# Antibody mutations against a glutaredoxin domain-containing protein

The target is a glutaredoxin domain-containing protein: MTEITSITDWKKNIMDSNFLLLITKESCEDCREVERYLENHDYRIDEYDIKKINLDNLESKKLIESMEWIKIEVDYVPFWSLIIDSIRVKSIKGNIELVKEIL

The starting antibody Fv, numbered sequentially along each chain, is: VH: QVQLVQSGAEVKKPGSSVKVSCKASGGTSNKYVMHWVRQAPGQGLEWMGGIIPKYGLADYNQRFKGRVTITADESTSTAYMELSSLRSEDTAVYYCARRPLGGRNRPVLRYWGQGTLVTVSS VL: DIVMTQTPLSLSVTPGQPASISCRSSQSLVLGSFPTALHWYLQKPGQSPQLLIYFVSNRASGVPDRFSGSGSGTDFTLKISRVEAEDVGVYYCMQQLGFLATFGQGTKLEIK

Predicted structure:
Amino acid sequence: MTEITSITDWKKNIMDSNFLLLITKESCEDCREVERYLENHDYRIDEYDIKKINLDNLESKKLIESMEWIKIEVDYVPFWSLIIDSIRVKSIKGNIELVKEIL
Amino acid sequence: QVQLVQSGAEVKKPGSSVKVSCKASGGTSNKYVMHWVRQAPGQGLEWMGGIIPKYGLADYNQRFKGRVTITADESTSTAYMELSSLRSEDTAVYYCARRPLGGRNRPVLRYWGQGTLVTVSS
Amino acid sequence: DIVMTQTPLSLSVTPGQPASISCRSSQSLVLGSFPTALHWYLQKPGQSPQLLIYFVSNRASGVPDRFSGSGSGTDFTLKISRVEAEDVGVYYCMQQLGFLATFGQGTKLEIK
């Protein structure tokens, strides 16, 4: 599963593809369960690859700070956003089964 | 091939609003972006905003934020641009332009409407 | 917010002579190895804009090979090797790095 850790990587990924963004934390047990599930499913749901931002990754600090919407919207992890045409079109909180609601 | 047909010319008074329509034919997909671009007399092209109808998501040029609203009706394959609080400077030809949604590469704006002249005068 | 600046803003050209139009962006349009989303449009008198060149150097369908585009980073050029009367109009560069798009001011090409 691709982890996005920099602003340059972010811009590259949103220009390159439509994808599902998964936001996680290191202390999140539900996030670890989701990642184990995704490993057995090629890190894809439907037509979308899954790409991760880990809020506790120190390498990602500048990226996370540049994303003010994270502070406002992400009050629960796992958190999902569908990225279409370089923008976040829908988001949902929770387990992998709820992701179907934003596809 | 997609064809875009816009509503007819309008004459408006300052302070009023205008709503221009853009109907698509020849396309069956709801996976597209419709953009709106205007051109004042003797001036260049100015991007106003766009919409992804499948998700109902619109975004705008900051210059027009607060005065422009872009919507779409998927059942009629029609997009709309409404500009409020009209001024004489808003006299322009308004174009719709369409591209497919991007996948691995963002497609270019290939299909353009014929333009709608909006004249704002007292 | 990316500003696109075209030079010159107008050209008067004798038929058969070359023409060159410059487009400069306020920040680099390069992002990794992906095609640079810099496009050129021609608006002929009384018409809607028409795609001329896409992704810097690719000619749109039906565009004569006397038109060529080049450039990278912040600096881009449209060239016409031999101007013809039908080339009259206003040429615009446009960037589309994200959902938002911006046009240059336009370059009006006239026949002398």

All structures and binding effects described here are computed, and none is measured.

## Heavy Tyr55Phe

What follows from removing this tyrosine's hydroxyl in CDR-H2? The candidate underperforms the starting design in silico. Neither can be placed reliably on the target, so contacts cannot explain the difference. The start remains the current lead.

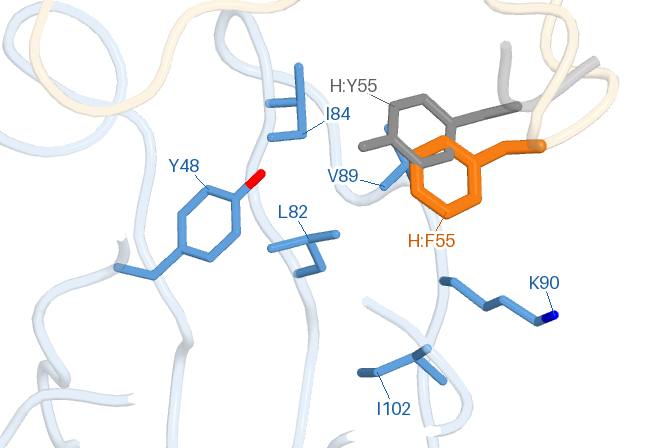
Heavy Tyr55Phe, with the old side chain gray, the new one orange, and target residues including Leu82, Val89 and Lys90 blue. Dashes in these pictures mark polar contacts in a single prediction; only those that persist from model to model count as bonds in the text.

## Light Gly32Ser

How does serine compare with glycine in CDR-L1? It is predicted to strengthen binding greatly. The antibody now has a credible pose, in which light Ser32 hydrogen-bonds to target Asp16 through both backbone and side chain. Serine may also steady the loop, being less flexible than glycine. This candidate becomes the current lead.

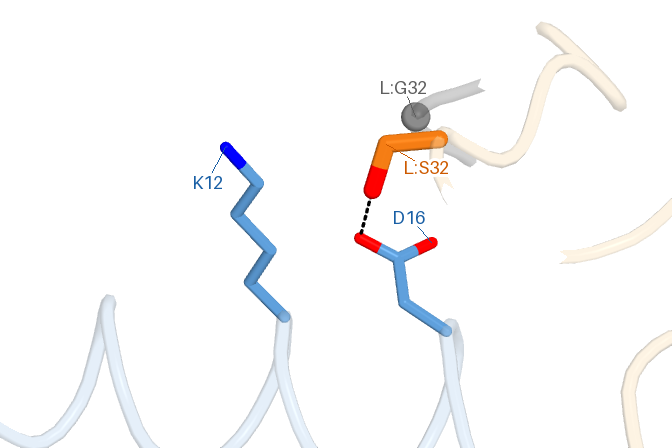
Light Gly32Ser near target Lys12 and Asp16, with the old binder superimposed on the new pose.

## Heavy Gly102Tyr

What if a CDR-H3 glycine becomes tyrosine? The mutation is computed to be highly unfavorable. Glycine only brushes target Asn18, Tyr48 and Ile84. Tyrosine packs against and hydrogen-bonds to target Glu47 and Tyr48, but heavy Asn105 loses its backbone hydrogen bond to target Asn18. The added bulk may distort the loop, and glycine stays.

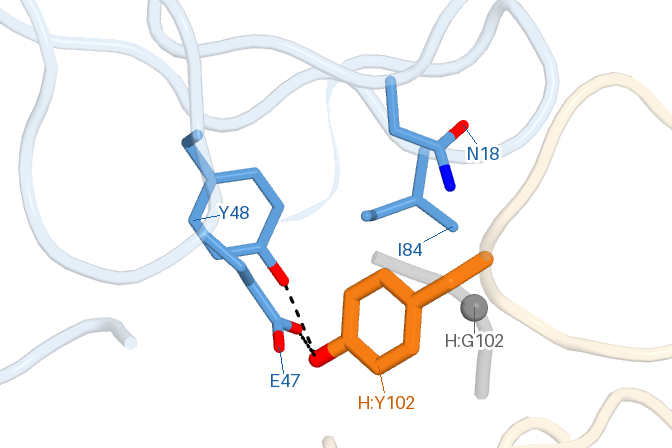
Heavy Gly102Tyr among target Asn18, Glu47, Tyr48 and Ile84.

## Light Phe34Arg

What comes of exchanging a CDR-L1 ring for a positive charge? Predicted binding is essentially unchanged. Packing against target Asp16 and Ser17 gives way to a salt bridge with target Asp49.

Elsewhere, gains include a backbone hydrogen bond from heavy Leu101 to target Asn18, while those from heavy Asn105 to target Asn18 and light Phe99 to target Asp85 disappear. These trades may cancel out, and the current lead stands.

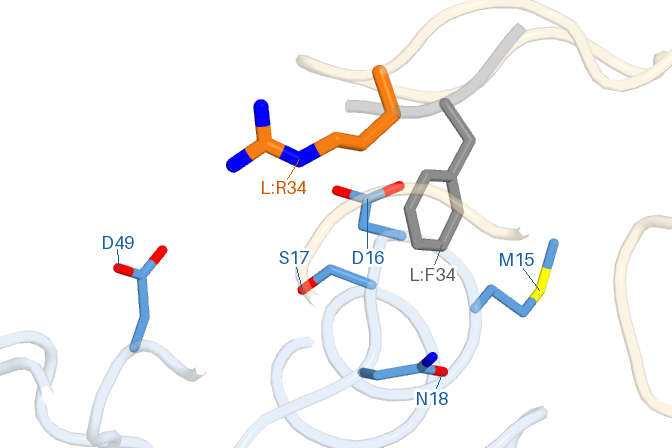
Light Phe34Arg with target Met15 through Asn18 and Asp49.

## Light Phe99Leu

How does leucine fare in place of this CDR-L3 phenylalanine? It is expected to hurt badly. Phenylalanine rests against target Asp85 and Ile87 and shares a backbone-to-backbone hydrogen bond with that aspartate. Leucine keeps only the Ile87 contact. The pose shifts, and heavy Gly103 and Asn105 lose their backbone hydrogen bonds to target Asn18. Phenylalanine, whose shape may help seat the antibody, is retained.

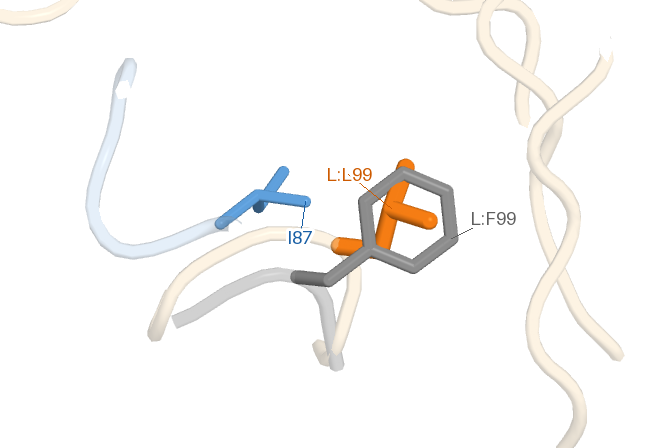
Light Phe99Leu beside target Ile87, with the old binder overlaid on the new pose.

## Heavy Leu57Lys

What does lysine do at this CDR-H2 leucine position? The candidate outperforms the current lead in silico and replaces it. Both residues lie against target Ile87 and Val89, so the contacts leave the gain unexplained. Lysine's hydrocarbon stem may preserve the packing while its charged tip suits the surrounding water.

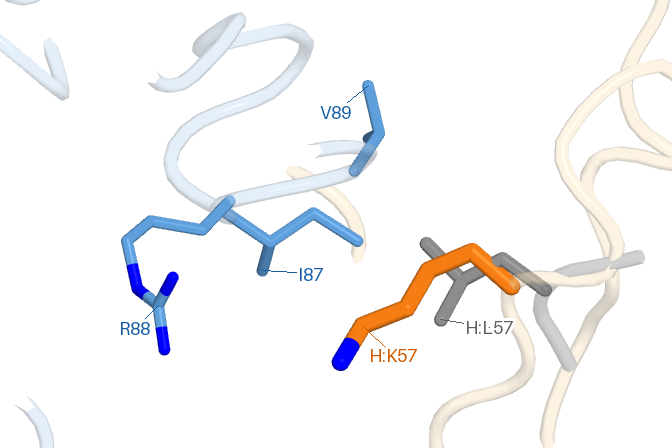
Heavy Leu57Lys alongside target Ile87, Arg88 and Val89.

## Heavy Arg104Glu

What happens when this CDR-H3 charge is reversed? Binding is predicted to weaken sharply. Arginine sits near the like-charged target Arg44 but forms a salt bridge with target Asp49. Glutamate finds no lasting partner, and the antibody sits differently. The bridge probably matters more than the nearby repulsion, and arginine stays.

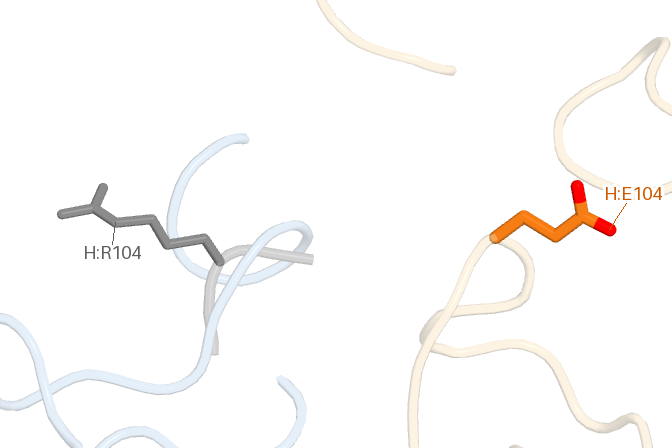
Heavy Arg104Glu, with the old binder overlaid on the new pose and no target residue close enough to draw.

## Heavy Tyr55Met + light Gly98Gln

How do methionine in CDR-H2 and glutamine in CDR-L3 perform together? The pair is predicted to be very harmful and is dropped. Heavy Tyr55 covers target Leu82, Val89 and Lys90 and hydrogen-bonds to the backbone of target Ile102, whereas methionine keeps only Leu82.

Light Gly98 grazes target Met15, Asp85 and Ser86, while glutamine, in an altered pose, just reaches target Ile87. Lost aromatic packing or added loop bulk could each be responsible.

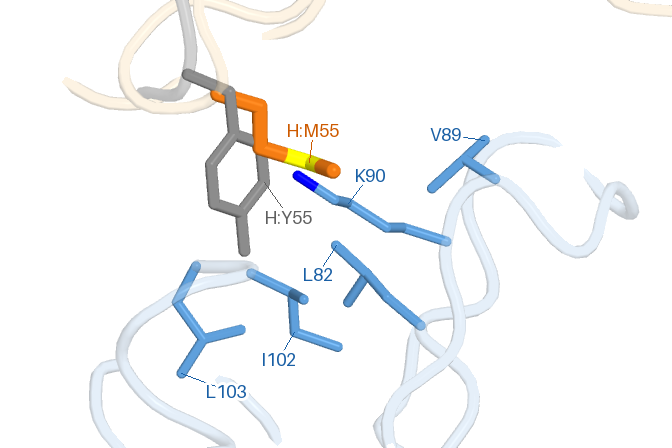
Heavy Tyr55Met with target Leu82, Val89, Lys90 and Ile102, the old binder superimposed on the new pose.

## Light Ser33Lys + light Phe34Arg

What is the effect of two adjacent positive charges in CDR-L1? They are computed to be favorable, and both enter the current lead. Light Ser33 scarcely meets target Asp16, whereas lysine packs against it and adds a backbone hydrogen bond, despite lying near target Lys51. Light Arg34 keeps phenylalanine's packing against target Asp16, and hydrogen-bonds to target Asn18 and the backbones of target Met15 and Asp16.

The heavy chain adjusts too: its Tyr55 gains packing against target Ile84 but loses the hydrogen bond to target Ile102. Since light Phe34Arg alone is neutral in an earlier background, lysine may contribute directly or help reposition the arginine, but it is not tested alone.

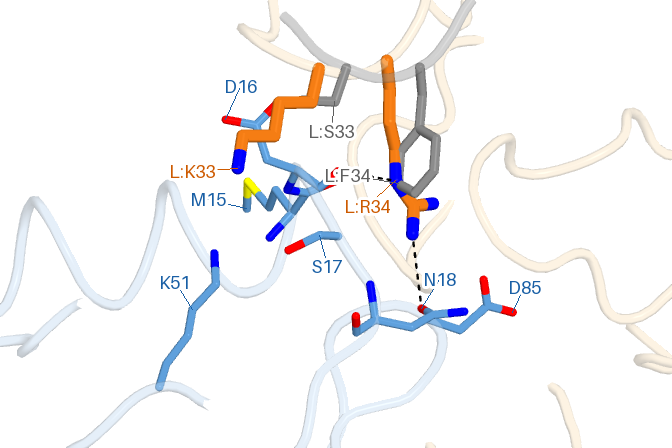
Light Ser33Lys + Phe34Arg near target Met15, Asp16, Asn18 and Lys51.

## Heavy Pro107Arg

What changes when a CDR-H3 proline becomes arginine? The mutation is predicted to be harmless, without a clear benefit, and is not kept. Proline has no consistent target contact, while arginine bonds to the backbone of target Met15 and forms a salt bridge with target Asp85. However, heavy Arg106 loses its own hold on that aspartate, and light Arg34 loses its bond to target Asn18. One arginine seems simply to displace another.

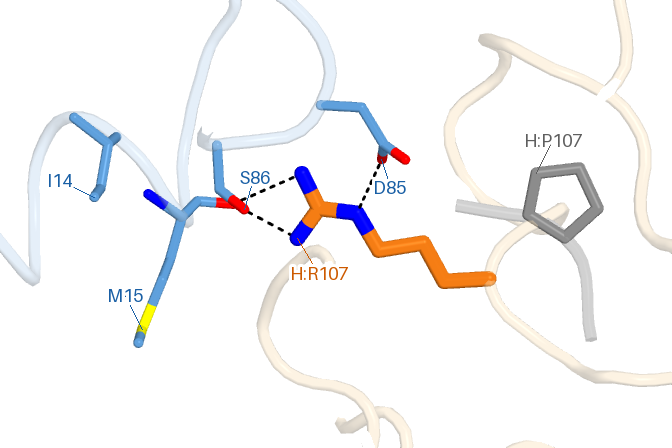
Heavy Pro107Arg near target Met15 and Asp85, with the old binder overlaid on the new pose.

## Heavy Ile52Asn + light Phe99Tyr

What if CDR-H2 and CDR-L3 each become more polar? This candidate falls far below the current lead in silico and is set aside. Both original residues press against target Ile87, and light Phe99 also contacts target Asp85 and Ser86. No dependable pose remains afterward. Polar groups may suit that hydrophobic spot poorly, but this pair cannot separate their effects.

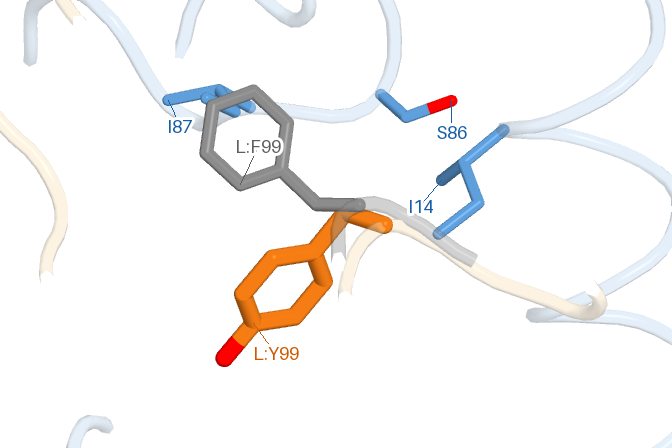
Light Phe99Tyr with target Ile14, Ser86 and Ile87, the old binder superimposed on the new pose.

## Heavy Arg99His + light Lys33Asp

How do histidine in CDR-H3 and aspartate in CDR-L1 fare? Together they are expected to hurt severely, so neither is adopted. In the current lead, heavy Arg99 forms a salt bridge with target Asp85, and light Lys33 lies against target Asp16. The candidate's placement is too uncertain to interpret. Plausibly, the mostly uncharged histidine gives up the bridge while the new aspartate repels target Asp16.

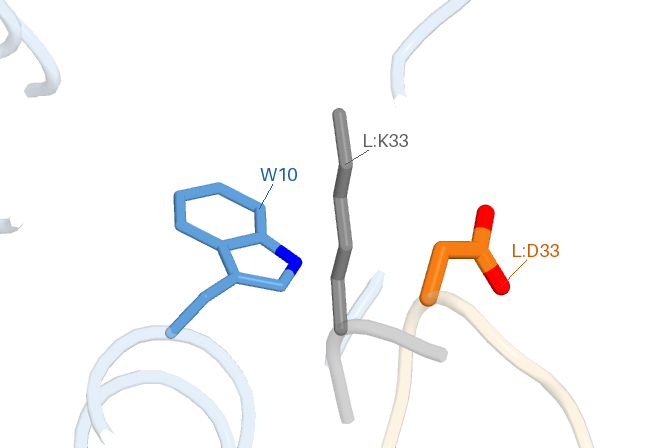
Light Lys33Asp with target Trp10, the old binder overlaid on the new pose.

## Light Phe99Tyr

What does the added CDR-L3 hydroxyl do by itself? It is predicted to weaken binding greatly, and phenylalanine stays. Tyrosine preserves the packing against target Asp85 and Ile87 but loses the backbone hydrogen bond to target Ser86. Heavy Lys57 replaces heavy Ile52 against target Ile87, and heavy Arg104 approaches the like-charged target Arg44. Together with the leucine result, this suggests that the site needs phenylalanine's particular fit.

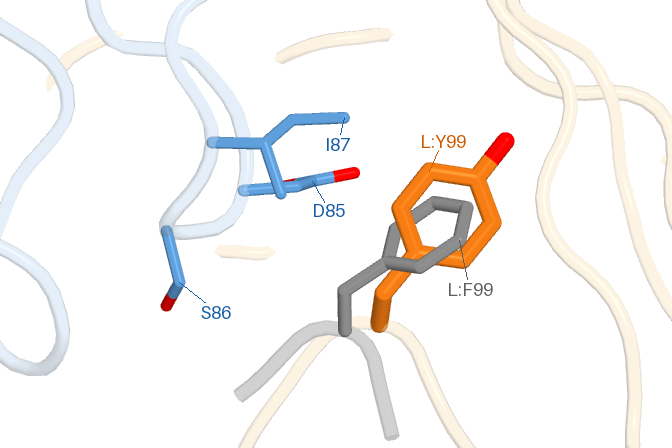
Light Phe99Tyr beside target Asp85, Ser86 and Ile87.

## Heavy Ile52Glu + light Arg34Glu

What results from placing glutamates in CDR-H2 and CDR-L1? The combination is computed to be strongly unfavorable and is discarded. It replaces heavy Ile52, which contacts target Ile87, and light Arg34, which hydrogen-bonds to target Met15, Asp16 and Asn18. No reliable pose emerges, but an acid could be costly beside either the target's isoleucine or its aspartate.

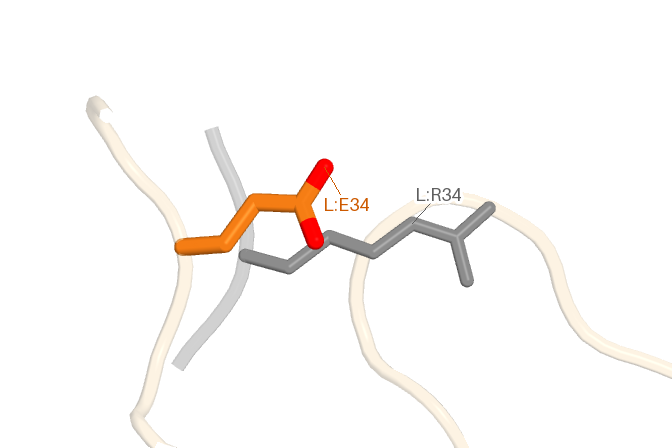
Light Arg34Glu, with the old binder superimposed on the new pose and no target residue within drawing range.

## Heavy Ile52Ser + light Ser32His

What about a smaller CDR-H2 residue paired with a larger one in CDR-L1? The candidate underperforms by a wide margin in silico, leaving the current lead in place. Beforehand, heavy Ile52 meets target Ile87 and the backbone of light Ser32 bonds to target Asp16. Afterward, the antibody cannot be positioned with confidence, so lost packing and loop crowding are only possible explanations.

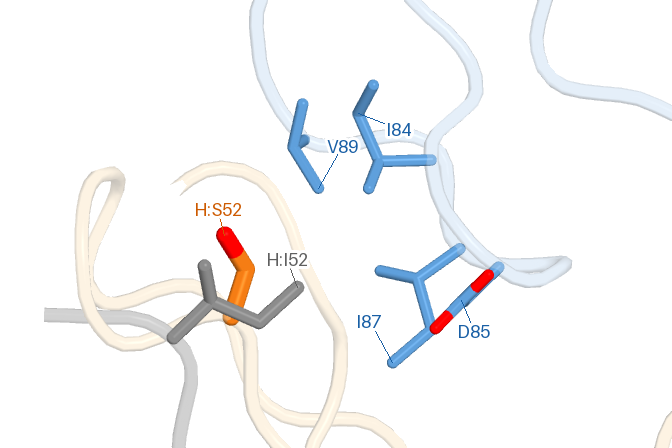
Heavy Ile52Ser with target Ile84, Asp85, Ile87 and Val89.

## Heavy Leu57Lys + light Gly32Ser + light Ser33Lys + light Phe34Arg

The best candidate overall carries these four mutations and far outperforms the start in silico, with a moderately confident predicted interface.

Its sequence is: VH: QVQLVQSGAEVKKPGSSVKVSCKASGGTSNKYVMHWVRQAPGQGLEWMGGIIPKYGKADYNQRFKGRVTITADESTSTAYMELSSLRSEDTAVYYCARRPLGGRNRPVLRYWGQGTLVTVSS VL: DIVMTQTPLSLSVTPGQPASISCRSSQSLVLSKRPTALHWYLQKPGQSPQLLIYFVSNRASGVPDRFSGSGSGTDFTLKISRVEAEDVGVYYCMQQLGFLATFGQGTKLEIK

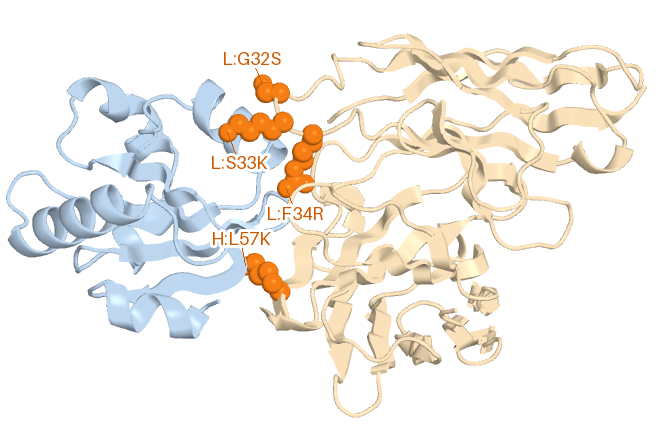
The whole final complex, with the target pale blue, the binder pale orange and side chains that differ from the start as orange spheres.

The predictions favor a binder that engages two target regions. Along target Met15 to Asn18, they favor hydrogen-bond donors and positive charge in CDR-L1: light Ser32, with light Lys33 and Arg34 together. Across target Leu82 to Lys90, they favor packing by heavy Tyr55, heavy Lys57 and especially light Phe99. Hydrophobic heavy Ile52 probably contributes, though it is never changed alone. Heavy Arg99 and Arg106 pair with target Asp85, and another arginine at heavy position 107 brings no computed gain.

The predictions argue against tyrosine at heavy Gly102, glutamate at heavy Arg104, and even conservative replacements of heavy Tyr55 or light Phe99. On the weaker evidence of paired mutations, they also disfavor acids at light positions 33 and 34 and polar residues at heavy position 52.